Antibody Fv designs against a Tetragenococcus HTH cro/C1-type domain-containing protein

The binder covered a largely helical surface of this Tetragenococcus protein, where a short loop joins two helices, with a stretch near the C-terminus alongside. Structures and outcomes alike were computational predictions, and nothing was measured.

Target sequence: MSFEDKDFIIRQIKQLAEGIGQFLSLQSVKELIHYDNAEKDLVSDAEIEAILLMHSVRKIQQDNNLTDETVSEELGVNQDDLASLENAEKVPTPDELVSLRNFVNNV

Starting heavy and light variable domains: VH: EVQLVQSGAEVKKPGESLKISCRGSGYTFTDYGIGWVRQMPGKGLEWMGIILPGIDYTRYSPSFQGQVTISADKSINTAYLQWSSLKASDTAMYYCARHSYDVLVGANYYDYWGQGTLVTVSS VL: DIQMTQSPSSLSASVGDRVTITCRASQSIGSSLNWYQQKPGKTPKLLIYAASYLQSGVPSRFSGSGSGTDFTLTISSLQPEDFATYYCQQTYNSLTISFGQGTKVEIK

This is the structural model for those sequences.
Amino acid sequence: MSFEDKDFIIRQIKQLAEGIGQFLSLQSVKELIHYDNAEKDLVSDAEIEAILLMHSVRKIQQDNNLTDETVSEELGVNQDDLASLENAEKVPTPDELVSLRNFVNNV
Amino acid sequence: EVQLVQSGAEVKKPGESLKISCRGSGYTFTDYGIGWVRQMPGKGLEWMGIILPGIDYTRYSPSFQGQVTISADKSINTAYLQWSSLKASDTAMYYCARHSYDVLVGANYYDYWGQGTLVTVSS
Amino acid sequence: DIQMTQSPSSLSASVGDRVTITCRASQSIGSSLNWYQQKPGKTPKLLIYAASYLQSGVPSRFSGSGSGTDFTLTISSLQPEDFATYYCQQTYNSLTISFGQGTKVEIK
Repeated sequence: MSFEDKDFIIRQIKQLAEGIGQFLSLQSVKELIHYDNAEKDLVSDAEIEAILLMHSVRKIQQDNNLTDETVSEELGVNQDDLASLENAEKVPTPDELVSLRNFVNNV
Repeated sequence: EVQLVQSGAEVKKPGESLKISCRGSGYTFTDYGIGWVRQMPGKGLEWMGIILPGIDYTRYSPSFQGQVTISADKSINTAYLQWSSLKASDTAMYYCARHSYDVLVGANYYDYWGQGTLVTVSS
Repeated sequence: DIQMTQSPSSLSASVGDRVTITCRASQSIGSSLNWYQQKPGKTPKLLIYAASYLQSGVPSRFSGSGSGTDFTLTISSLQPEDFATYYCQQTYNSLTISFGQGTKVEIK
């Protein structure tokens, strides 16, 4: 597995999020980036969702002038873990996904 | 308040062209999809296709592929449905609807609907 | 394509009756099913999303259930204002949506 292959998939997901954000279902995102069985070994469904949610978190942070500390406290996730989730360097826990979803839904 | 306002009713003859509109307001137009739904007189709802204006992407139902054109103008927050040559069988009510995704439950649906545009095609 | 089959196509019931409408998908769609109400001459209205979640402002007599291929909309005690046509909608992929053919509910 190449770091360049994984990085390319992550960039495609982030570029898609810029255009329509997280307002698409996971199945739609996977179809638009031509995601298949080979690519699921590089970036899992949970990791894709975390990338999409973190894009929305960063947009909310920017739009409301929130500090990194405030975002970390509101989510209950330290800053290093947030950065790892943003780049698919960490598989999200179920609790982390719930926290991300709640944060995005409440703003 | 989110609103979708459609252009007015049309009375046309077979062979004429037509472009009807759906203007969105009260939300960021490029963050959502716009779907088009046909309802023939006395019949059910038929999904025609969707446009994602934020990424300039359009998908048609197989039943409508090649029959209509779906487009959008992001500068005026408007989606369009158009025919190059109308048929009598195109007589129907046409709805636009906003595609929304609820991230909390992982669900998507059409939450806001235009008022509909009645298109009548007759000799 | 995912085909949605509703039954019955129409029914008549009395005020106070329990009404059940079913929807079957041609393949598993998980819980990606919505229910819409359309009163005569009116725009469709979302009632239920994700099989069982009630949209804001919808009376609690409406409920939805099911997953996979078989889904049910239930009206626990039919009211005069529930005279309408009901549509299921699969949204397994938001880029390839389909509706059921509708169930018309008439009050005796």

Residues are numbered sequentially along each chain. Initially, heavy CDR-H2 lay against target L16, G19, I20, L24, E31 and L32. CDR-H1 touched target F23, CDR-H3 ran from the F23–S25 loop toward target N105, and light CDR-L3 met target S28, E31 and L32. Each design was built from and compared with the best so far, called the parent.

1. Heavy Y32F/light L95I altered a CDR-H1 tyrosine resting on target F23 and a CDR-L3 leucine against target S28 and L32. The pair was predicted to reduce affinity. No reliable pose emerged, so either the missing hydroxyl or the shifted branch point could have been responsible.

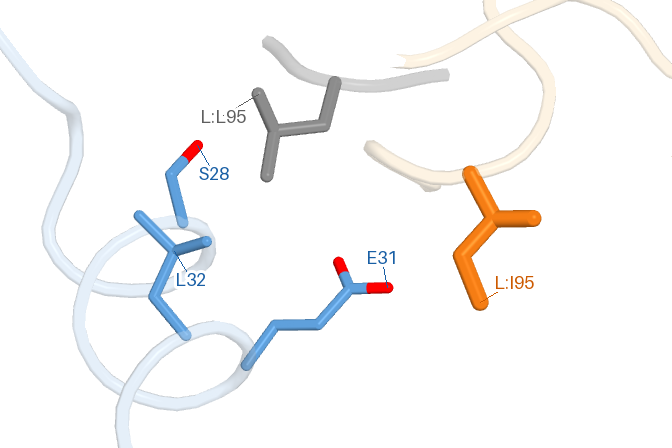
Light L95I near target S28, E31 and L32, with the old side chain gray, the new one orange and target residues blue. Only one of the repeated predictions is pictured each time, with dashes for its possible hydrogen bonds; a bond that most other predictions lack is treated as absent in the text.

2. Heavy L104Q/Y110F with light T96R changed a CDR-H3 leucine lying on target N105 and two residues without lasting contacts. Modelled engagement improved, and this became the parent. Heavy Q104 lay against target R101 and N105 and hydrogen-bonded to N102, while light R96 formed a salt bridge with target E31. Heavy F110 stayed off the target. Both new polar pairings plausibly helped, though neither was tested alone.

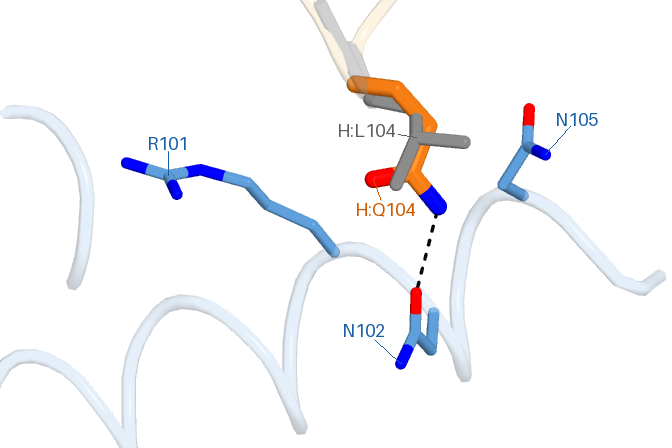
Heavy L104Q beside target R101, N102 and N105.

3. Heavy V103H/light L95G replaced a valine touching target V104 and N105 and the leucine covering target S28, E31 and L32. Next to the parent, predicted binding was far worse, with no dependable pose. Glycine removed a hydrophobic side chain, and histidine may have fitted the valine's site poorly.

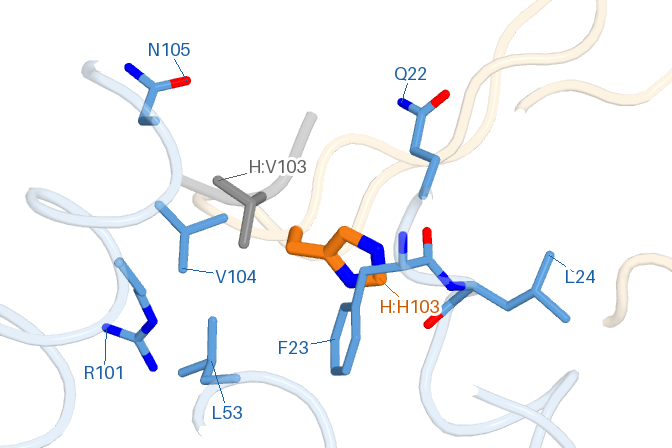
Heavy V103H near target L53, V104 and N105.

4. Heavy R59L/light L95F exchanged the CDR-H2 arginine paired with target E31 and the leucine beside that glutamate. The mutant was expected to bind much less tightly and could not be placed confidently. Leucine cannot form a salt bridge, and phenylalanine may have crowded target L32.

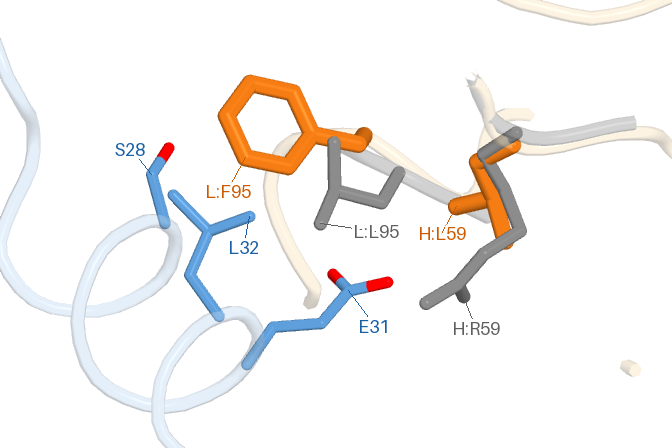
Light L95F and heavy R59L around target S28, E31 and L32.

5. Heavy R59K/V103M changed the same arginine and the valine against target V104 and N105. In the model, it underperformed the parent. Lysine kept the salt bridge, but methionine touched only target V104, and heavy Q104 traded its contacts with target R101 and N102 for a backbone hydrogen bond to N105. The longer methionine may have disturbed its neighbour.

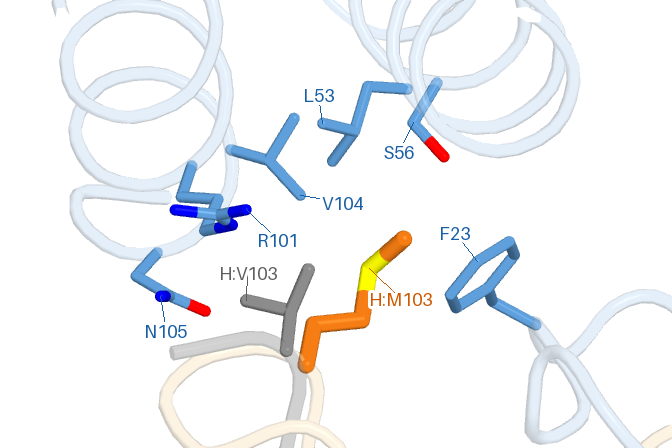
Heavy V103M among target R101, V104 and N105.

6. Heavy D31Y/V103I altered a CDR-H1 aspartate that grazed target I20, along with that valine. Predicted affinity fell. Yet tyrosine reached target F23, and isoleucine added target Q22 and L53 to the valine's contacts, so the contacts did not explain the loss.

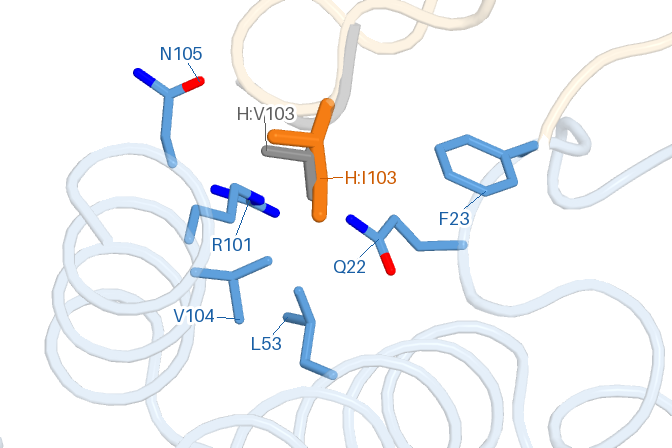
Heavy V103I among target Q22, L53, V104 and N105.

7. Heavy D31Y/L52Y put tyrosines in place of that aspartate and a CDR-H2 leucine resting on target L24. Computed engagement dropped sharply, leaving no credible pose. Two added rings may have been too bulky beside the target loop.

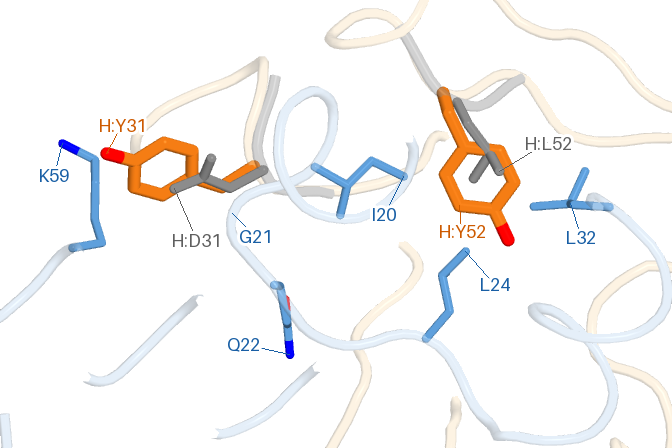
Heavy D31Y/L52Y near target I20, Q22 and L24.

8. Heavy Y57A/V103L replaced the CDR-H2 tyrosine against target L32 and the valine by target V104 and N105. Relative to the parent, predicted binding was far poorer and the pose uncertain. Alanine probably left target L32 less covered, though the leucine may also have contributed.

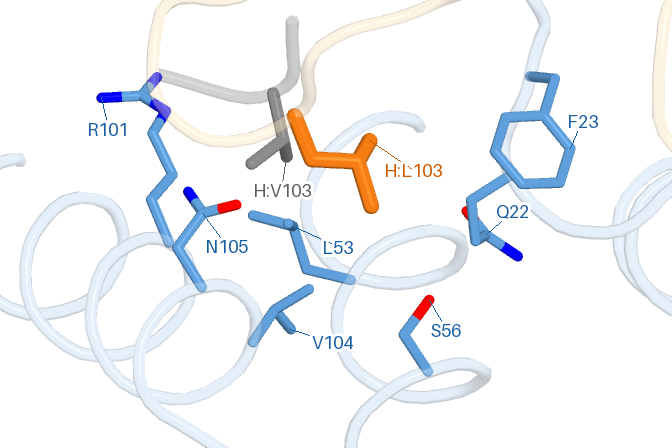
Heavy V103L near target L53, V104 and N105.

9. Heavy D31R/D102L removed two aspartates, the first just brushing target I20 and the second without a persistent contact. The mutant was expected to bind far more weakly, and no convincing pose was found. Lost contacts offered little explanation, but the added positive charge near target K59 may have been unfavorable.

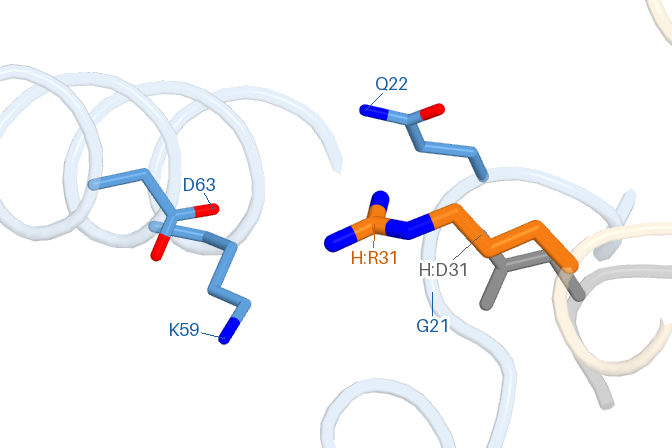
Heavy D31R near target Q22, K59 and D63.

10. Heavy N108Q/light L95S changed a CDR-H3 asparagine hydrogen-bonded to the target S25 backbone and the leucine over target L32. The model put it well behind the parent, without a reliable pose. Glutamine may have overshot the backbone, while serine offered little hydrophobic surface.

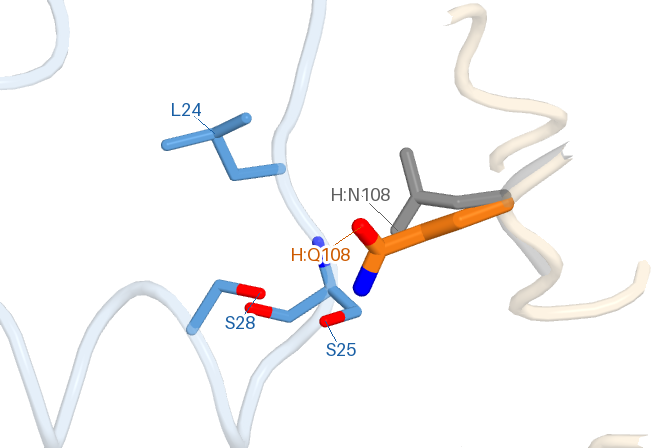
Heavy N108Q near target L24, S25 and S28.

11. Heavy Y32W/S100G/Y101W altered two residues then lacking stable contacts and the CDR-H3 tyrosine spanning target Q22 to S25. The combination was predicted to reduce affinity greatly, and its placement was unresolved. The larger rings may not have fitted, and glycine may have loosened CDR-H3.

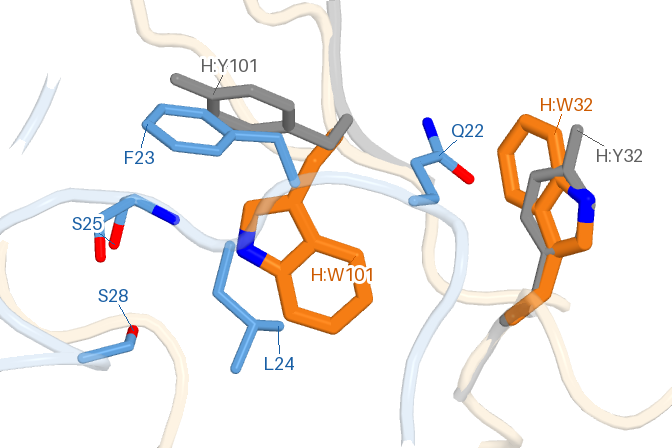
Heavy Y101W and Y32W beside target Q22, F23, L24 and S25.

12. Heavy V103I/G106D changed the valine against target V104 and N105 and a CDR-H3 glycine skimming target S25. Modelled engagement improved, making this the parent. The pose shifted: aspartate lay against target S25 and hydrogen-bonded to the L26 backbone, while isoleucine touched only target V104. Heavy L52 and I55 reached target F23, heavy Y57 moved from target L32 to I20, and heavy R59 lost its salt bridge. The aspartate, suited to accepting a backbone NH, was the likelier contributor, though it was not isolated.

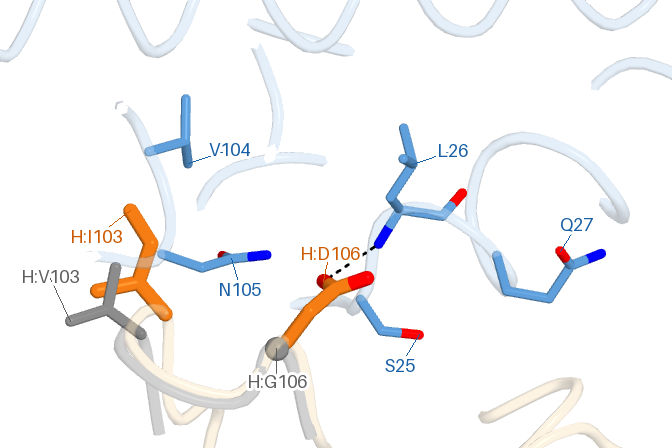
Heavy V103I/G106D with target S25, L26, V104 and N105.

13. Heavy Y101N/light Y92Q replaced the tyrosine across target F23, L24 and S25 and a CDR-L3 tyrosine that touched target E31 and hydrogen-bonded to Q27. Against the parent, predicted binding was much worse. In a shifted pose, asparagine retained target F23 and hydrogen-bonded to the L24 backbone, but glutamine only grazed target S25 and Q27. Small amides apparently could not replace the broad aromatic surfaces.

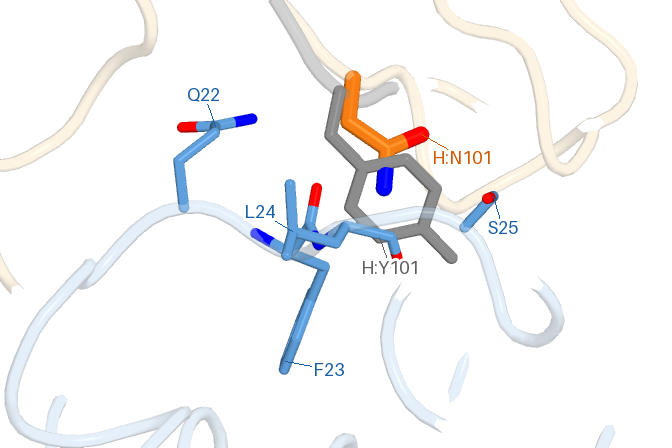
Heavy Y101N beside target F23, L24 and S25.

14. Light G30D/I97V changed positions in CDR-L1 and CDR-L3, neither in sustained contact with the target. The mutant was expected to bind more tightly and became the parent. Neither new residue engaged the target, but heavy L52 regained target L24, heavy Y57 returned to target L32, and heavy R59 again paired with target E31. Light Y92 lost its hydrogen bond to target Q27. Any benefit was presumably indirect.

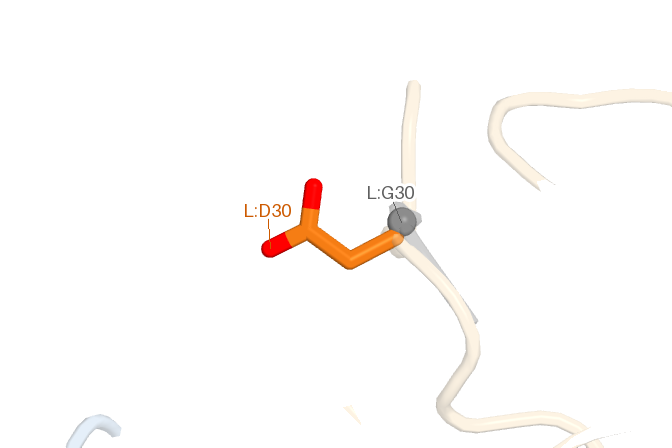
Light G30D, with no target residue close enough to be drawn.

15. Heavy I103V/light T91N restored valine where isoleucine now touched target L53, V104 and N105, and replaced a threonine brushing target S25. In the model it outbound the parent, and it was carried forward. Valine touched only target N105 and asparagine held no lasting contact, but heavy Q104 settled back against target R101 and N105. The smaller side chain may have given that glutamine room.

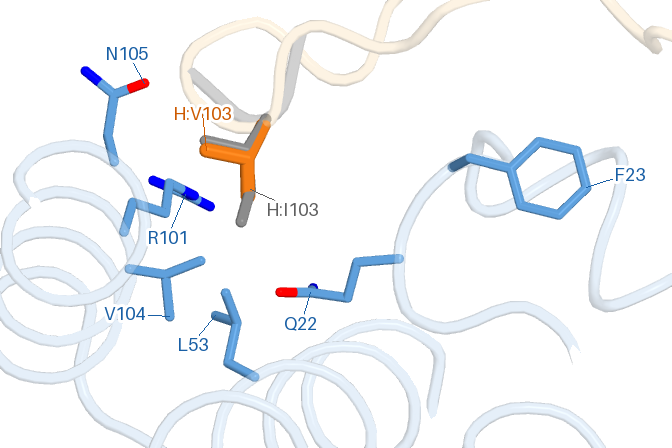
Heavy I103V near target L53, R101, V104 and N105.

16. Heavy Y101S/D106E altered the tyrosine over target Q22 to S25 and the aspartate bonded to the target L26 backbone. The pair was predicted to lower affinity substantially. Serine hydrogen-bonded to target Q22 and the F23 backbone but gave up the ring's packing. Glutamate lost the backbone bond and approached target E49, probably adding charge repulsion.

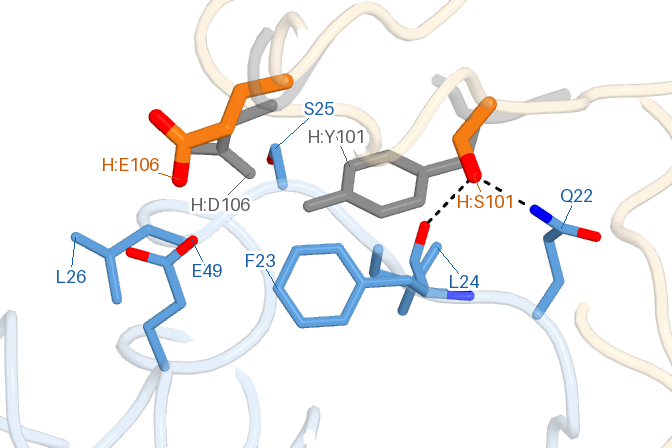
Heavy Y101S/D106E with target Q22, F23, L26 and E49.

17. Heavy S100D/D106G/N108R changed a serine grazing target F23, that same aspartate, and the asparagine bonded to the backbone of target F23 and S25. Computed engagement fell steeply, with no trustworthy pose. Losing both short side chains that gripped the target backbone was a likely cause.

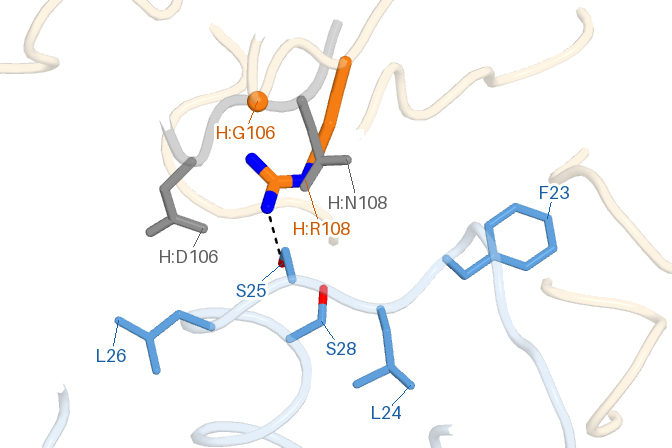
Heavy N108R and D106G near target F23, S25 and L26.

Design 15 was the best overall, with a confidently modelled interface and predicted binding far better than at the start. It carried heavy L104Q/G106D/Y110F and light G30D/T91N/T96R/I97V.

Final sequences: VH: EVQLVQSGAEVKKPGESLKISCRGSGYTFTDYGIGWVRQMPGKGLEWMGIILPGIDYTRYSPSFQGQVTISADKSINTAYLQWSSLKASDTAMYYCARHSYDVQVDANYFDYWGQGTLVTVSS VL: DIQMTQSPSSLSASVGDRVTITCRASQSIDSSLNWYQQKPGKTPKLLIYAASYLQSGVPSRFSGSGSGTDFTLTISSLQPEDFATYYCQQNYNSLRVSFGQGTKVEIK

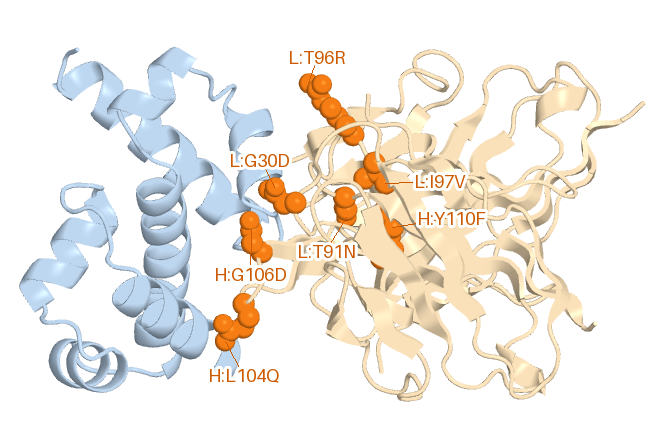
The whole final complex, with the target pale blue, the binder pale orange and side chains that differ from the start as orange spheres.

Substitutions always came in groups, so preferences at single positions remained inferences. Along the target's Q22–L26 stretch, the predictions favored tyrosine at heavy 101 and short backbone-binding side chains, aspartate at heavy 106 and asparagine at heavy 108. Over the target's hydrophobic L16, I20, L24 and L32, they favored keeping heavy L52, I55 and Y57 and light L95. Target E31 suited arginines at heavy 59 and light 96, with light Y92 against target Q27 and light S94 hydrogen-bonded to target S28. The target's polar R101, N102 and N105 suited glutamine at heavy 104 beside a compact valine at 103.

The predictions disfavored designs that replaced light L95 or heavy Y101, put bulky residues at heavy 31 or 52, lengthened heavy 108, or extended an acid toward target E49.